Fitting two helices to a Nostoc sensory transduction regulator

A binding site made largely of strands and loops poses an awkward problem for a helical binder. Rigid helices must meet an uneven surface of oily and charged groups, and any polar group they bury needs a partner to replace the water it loses. Here that surface belongs to a sensory transduction regulator from Nostoc, and the binder is a 63-residue miniprotein with two helices.

Target sequence: MTIHFIMTALLEAGWRSTLTDDYWLLIPVEEGHRAFFISFYCQEEHKMLSAKGNIPVYVPEEKESVILEFINYANYRIPVGNLELDINSKQVYFKIGMFFENIQLNPQLVHNIAQEVCQGVQDFWLSIPSILEDEMAIEDAFQKANLN

Starting binder: SPEELEKELDELQDEFGDLFVKLLRAAIKANDDEAIKKVVQTYLEGWKSYVEIKHAIRELASQ

All structures and outcomes here are computed predictions, untested by experiment. Each mutant makes one edit to the best binder so far, the incumbent, and is compared with it.

The first edit, arginine 58 to histidine, is predicted to be neutral. The arginine, on the second helix, forms salt bridges with the target's Glu61 and Glu62, whereas histidine only grazes target Tyr58. Those bridges appear dispensable, or else repacking elsewhere offsets their loss. The starting design remains the incumbent.

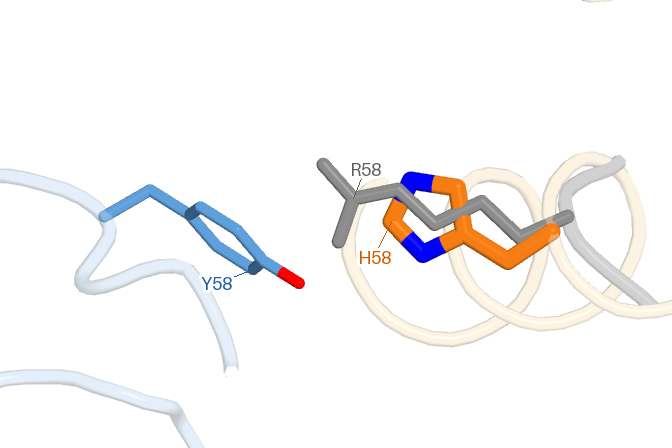
Arginine 58 to histidine near target Tyr58, with the old binder laid onto the new pose, the old side chain gray, the new one orange and target residues blue. In every panel, a dashed line is a polar contact in that particular model; the text counts only contacts that most of the models share.

Valine 40 to asparagine is predicted to be deleterious. From the second helix, the valine rests against the target's Leu26 and Phe37, and the mutant has no reliable bound arrangement. An amide is probably a poor fit for this oily patch, whose side chains offer it no hydrogen bonds.

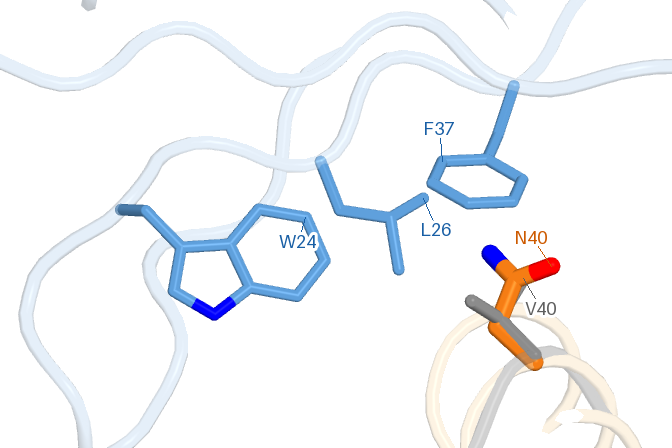
Valine 40 to asparagine, overlaid on the earlier pose, with target Trp24, Leu26 and Phe37.

Changing isoleucine 28 to tyrosine is also predicted to be deleterious. This first-helix isoleucine sits against target Pro28. With tyrosine the binder cannot be placed with confidence, perhaps because the ring needs more room than the spot allows.

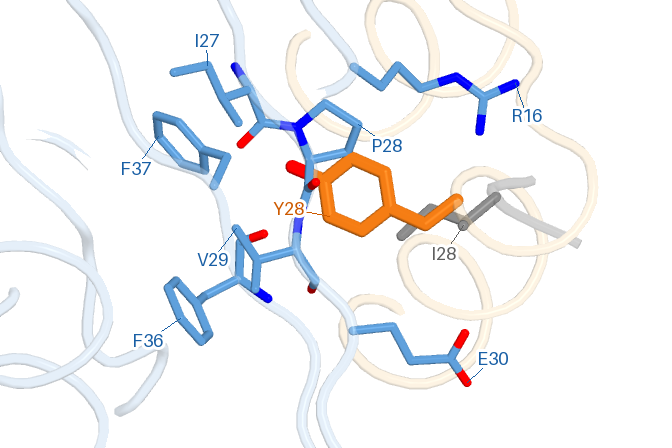
Isoleucine 28 to tyrosine, overlaid on the earlier pose, with target residues including Arg16, Pro28 and Glu30.

Lysine 29 to arginine is predicted to be strongly beneficial. The lysine, late in the first helix, hardly reaches target Glu30, while arginine lies against it and forms a salt bridge. Binder Val21 also picks up target Trp125, although binder Tyr43 lets go of target Gln91. Engaging the glutamate with a positive charge plausibly helps, but the wider rearrangement may contribute too. This mutant becomes the incumbent.

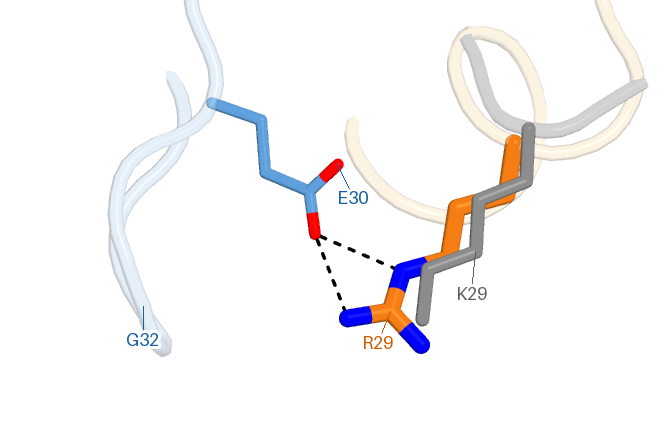
Lysine 29 to arginine, with target Glu30 and Gly32.

For tyrosine 43 to arginine, the predicted effect is strongly deleterious. The tyrosine extends from the second helix onto the target's Phe37 and Pro56, and no convincing complex emerges without it. A likely reason is that arginine brings a water-loving charge to a nonpolar surface better suited to a ring.

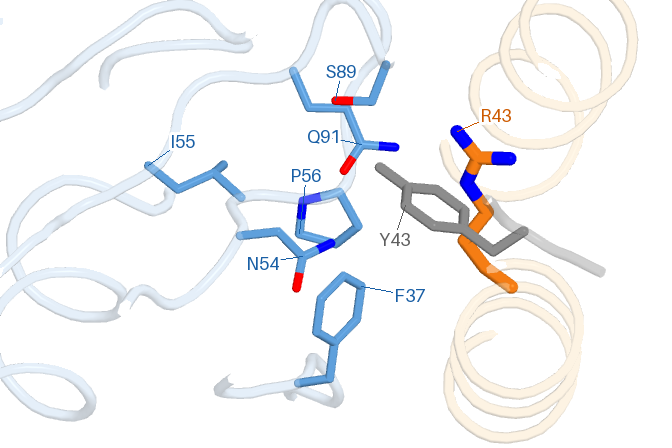
Tyrosine 43 to arginine, with target residues including Phe37, Pro56 and Gln91.

Aspartate 14 to arginine, on the first helix, is predicted to be beneficial. The aspartate leans on target Tyr58, which arginine only brushes, and binder Trp47 gains a hydrogen bond to the backbone of target Lys90. The local contacts do not explain the gain, though shedding a negative charge may suit a target region bearing acidic residues. The edit joins Arg29 in the incumbent.

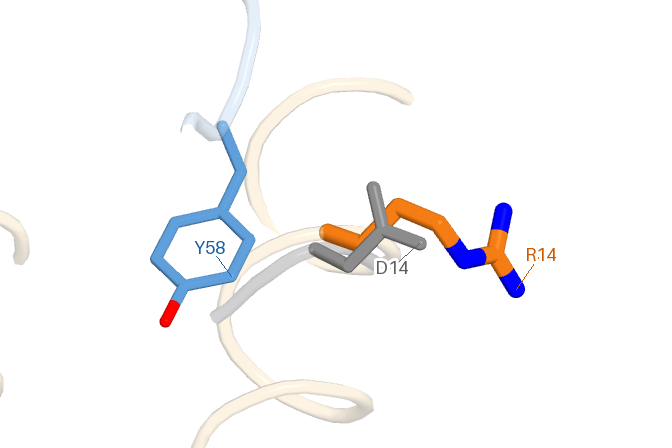
Aspartate 14 to arginine beside target Tyr58.

Next, valine 39 to threonine is predicted to be neutral. Neither side chain makes lasting contact with the target from this second-helix position, which probably explains the tolerance. Binder Tyr43 gains a hydrogen bond to target Asn54, but the incumbent stays.

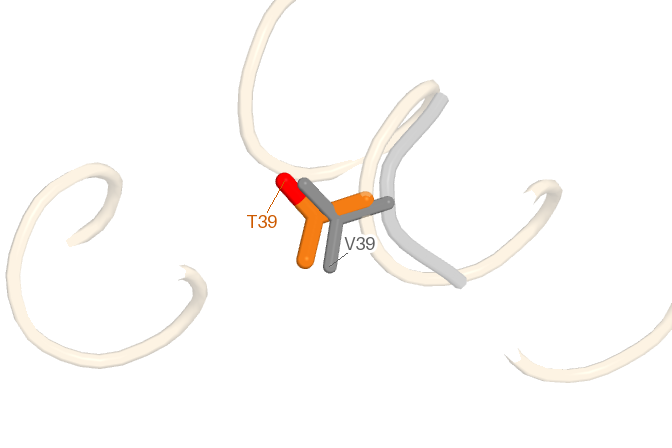
Valine 39 to threonine, with no target residue close enough to draw.

Arginine 29 to glutamate is predicted to be strongly deleterious. The packing and salt bridge with target Glu30 disappear, and the new glutamate finds no stable partner. More distant contacts go too, including binder Lys37 against target Leu26. Repulsion between the two carboxylates is the natural inference.

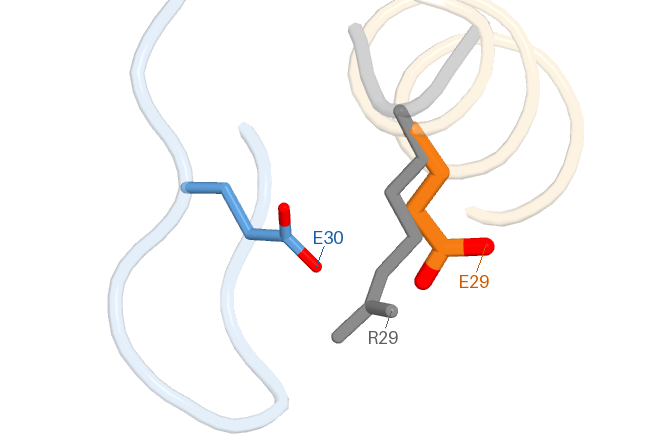
Arginine 29 to glutamate near target Glu30.

Swapping valine 21 to methionine is predicted to be deleterious. The valine, midway along the first helix, touches the target's Arg34, Pro56 and Trp125, and methionine keeps only Trp125. Binder Arg25 and Trp47 also lose hydrogen bonds to the target's backbone. A compact, branched side chain seems to seat the helix better than a long, flexible one.

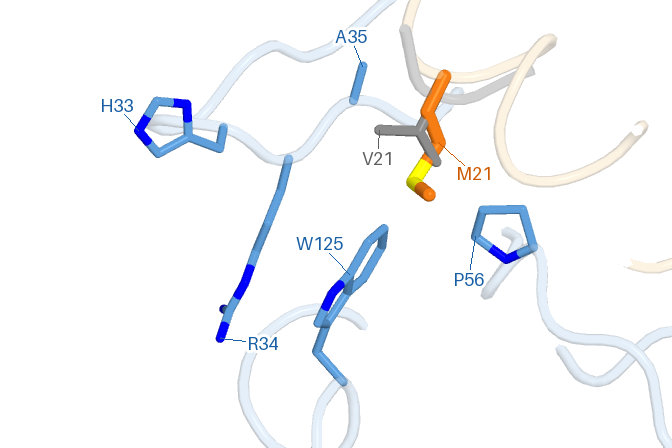
Valine 21 to methionine, with target residues including Arg34, Pro56 and Trp125.

Glycine 17 to valine is predicted to be beneficial. Having no side chain, this first-helix glycine scarcely meets target Pro56, while valine nestles against both Pro56 and Val57. Filling that gap with hydrocarbon apparently outweighs the packing lost elsewhere, such as binder Val21 on target Trp125 and binder Tyr43 on target Phe37. The incumbent now carries Arg14, Val17 and Arg29.

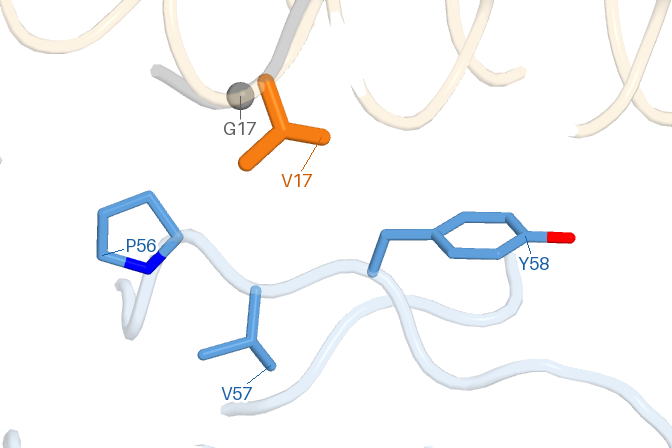
Glycine 17 to valine, with target Pro56, Val57 and Tyr58.

With leucine 24 to alanine, the predicted outcome is strongly deleterious. The leucine reaches from the first helix to the target's Ala35 and Phe36, but alanine makes only glancing contact with Ala35. Binder Arg25, Ile28 and Lys37 each lose a contact as well, suggesting that the leucine's bulk steadies much of the interface.

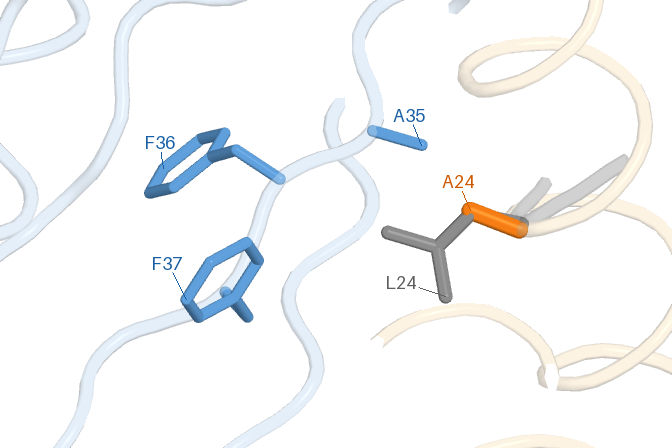
Leucine 24 to alanine, with target Ala35, Phe36 and Phe37.

Tryptophan 47 to isoleucine is predicted to be deleterious. On the second helix, the tryptophan spans the target's Tyr58, Lys90 and Gln91. Isoleucine touches only target Ser89 and Gln91, and the hydrogen bond from binder Tyr50 to target Tyr58 is lost. The smaller side chain seems unable to cover the same ground.

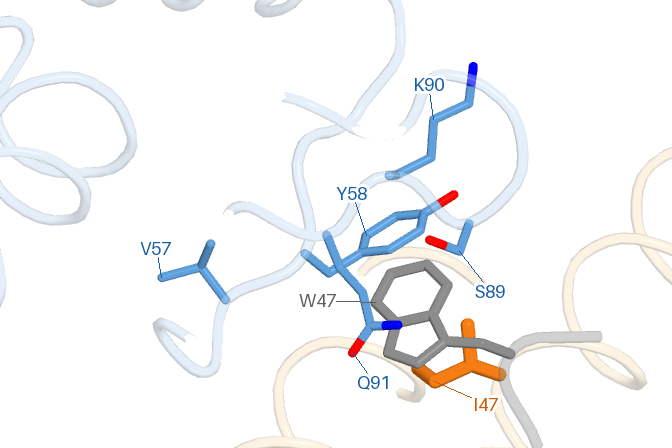
Tryptophan 47 to isoleucine, with target Val57, Tyr58 and Ser89 through Gln91.

Tryptophan 47 to leucine is likewise predicted to be deleterious. Leucine also settles on target Ser89 and Gln91, and binder Tyr50 again loses its hydrogen bond. New contacts, including a salt bridge from binder Arg14 to target Glu133, do not compensate. Oiliness alone appears insufficient here.

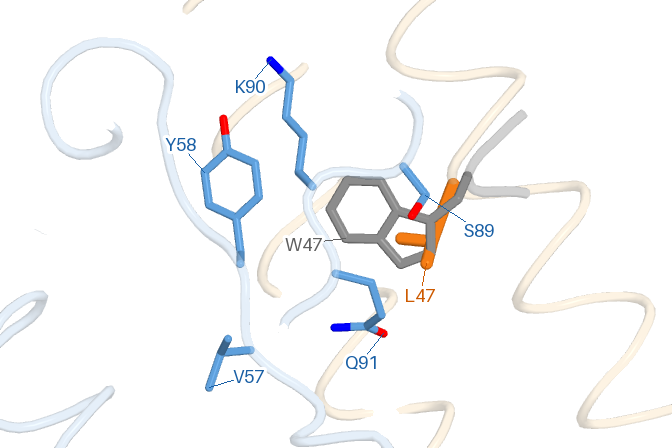
Tryptophan 47 to leucine, with target Val57, Tyr58 and Ser89 through Gln91.

The edit of tryptophan 47 to histidine is predicted to be deleterious too. Histidine keeps target Gln91 and hydrogen-bonds to the backbone of target Ser89, yet gives up the packing on Tyr58 and Lys90. All three replacements lose those two partners, which points to the breadth of tryptophan's double ring as the useful feature.

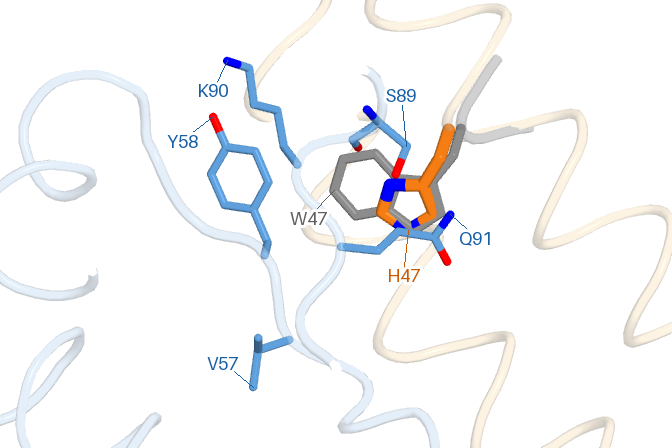
Tryptophan 47 to histidine, with target Val57, Tyr58 and Ser89 through Gln91.

Glutamate 6 to histidine is predicted to be deleterious. The glutamate, early in the first helix, lies close to the like-charged target Glu61, while histidine has no persistent target contact. Removing a repulsion would ordinarily help, so the contacts leave this result unexplained.

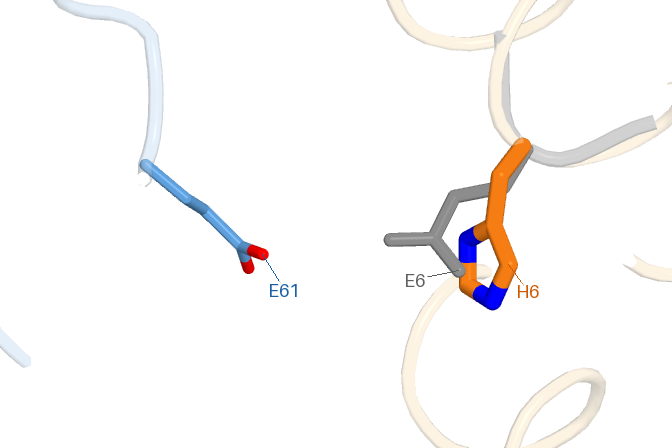
Glutamate 6 to histidine near target Glu61.

Returning arginine 29 to lysine is predicted to be neutral. Lysine now makes the salt bridge with target Glu30 that it missed in the starting design, although binder Ile28 loses a backbone hydrogen bond to target Arg16. With Arg14 and Val17 present, either positive side chain seems to serve, so arginine's earlier advantage probably depends on context. The incumbent keeps its arginine.

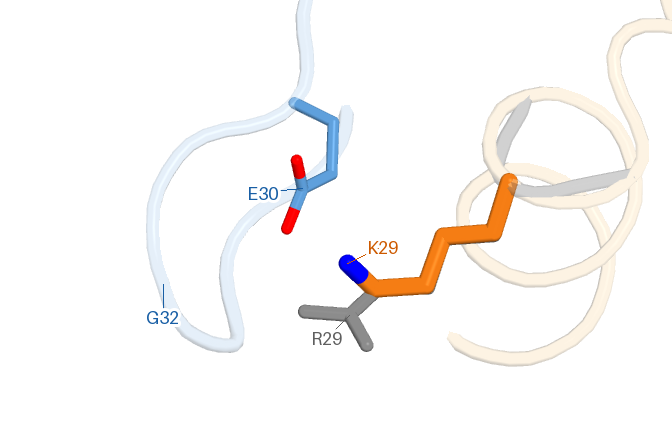
Arginine 29 to lysine, with target Glu30 and Gly32.

The best design overall combines lysine 29 to arginine, aspartate 14 to arginine and glycine 17 to valine. It is predicted to be far better than the start, with a confidently modelled interface.

Final binder: SPEELEKELDELQREFVDLFVKLLRAAIRANDDEAIKKVVQTYLEGWKSYVEIKHAIRELASQ

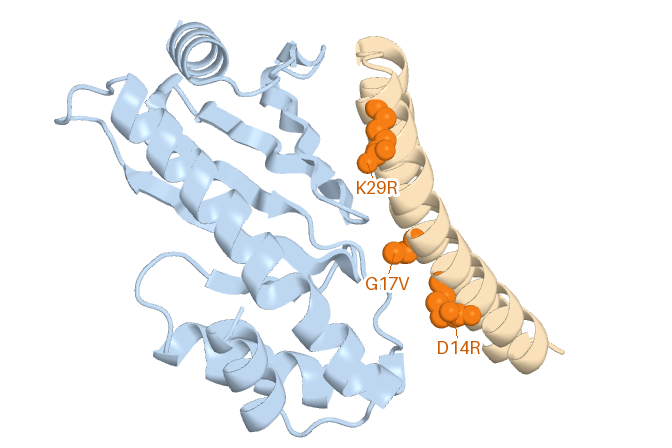
The whole final complex, with the target pale blue, the binder pale orange and the side chains that differ from the start as orange spheres.

For this target, the predictions favor a closely fitted nonpolar center. On the binder's first helix, that means valines at 17 and 21 against target Pro56, leucine at 24 against target Ala35 and Phe36, and isoleucine at 28 against target Pro28. On the second, they favor valine at 40 against target Leu26 and Phe37, tyrosine over arginine at 43, and a broad tryptophan at 47 reaching target Tyr58, Lys90 and Gln91.

Around that center, the predictions favor a positive charge at binder position 29 for target Glu30, and arginine over aspartate at 14. Binder Arg25 paired with target Glu30, and binder Asp33 with target Arg16, persist from the start but go untested. Positions 39 and 58 tolerate the edits tried, while glutamate is preferred to histidine at 6 for unclear reasons. The changes to avoid are an acid at 29, an amide at 40, a smaller side chain at 24 or 47, and a larger one at 21 or 28.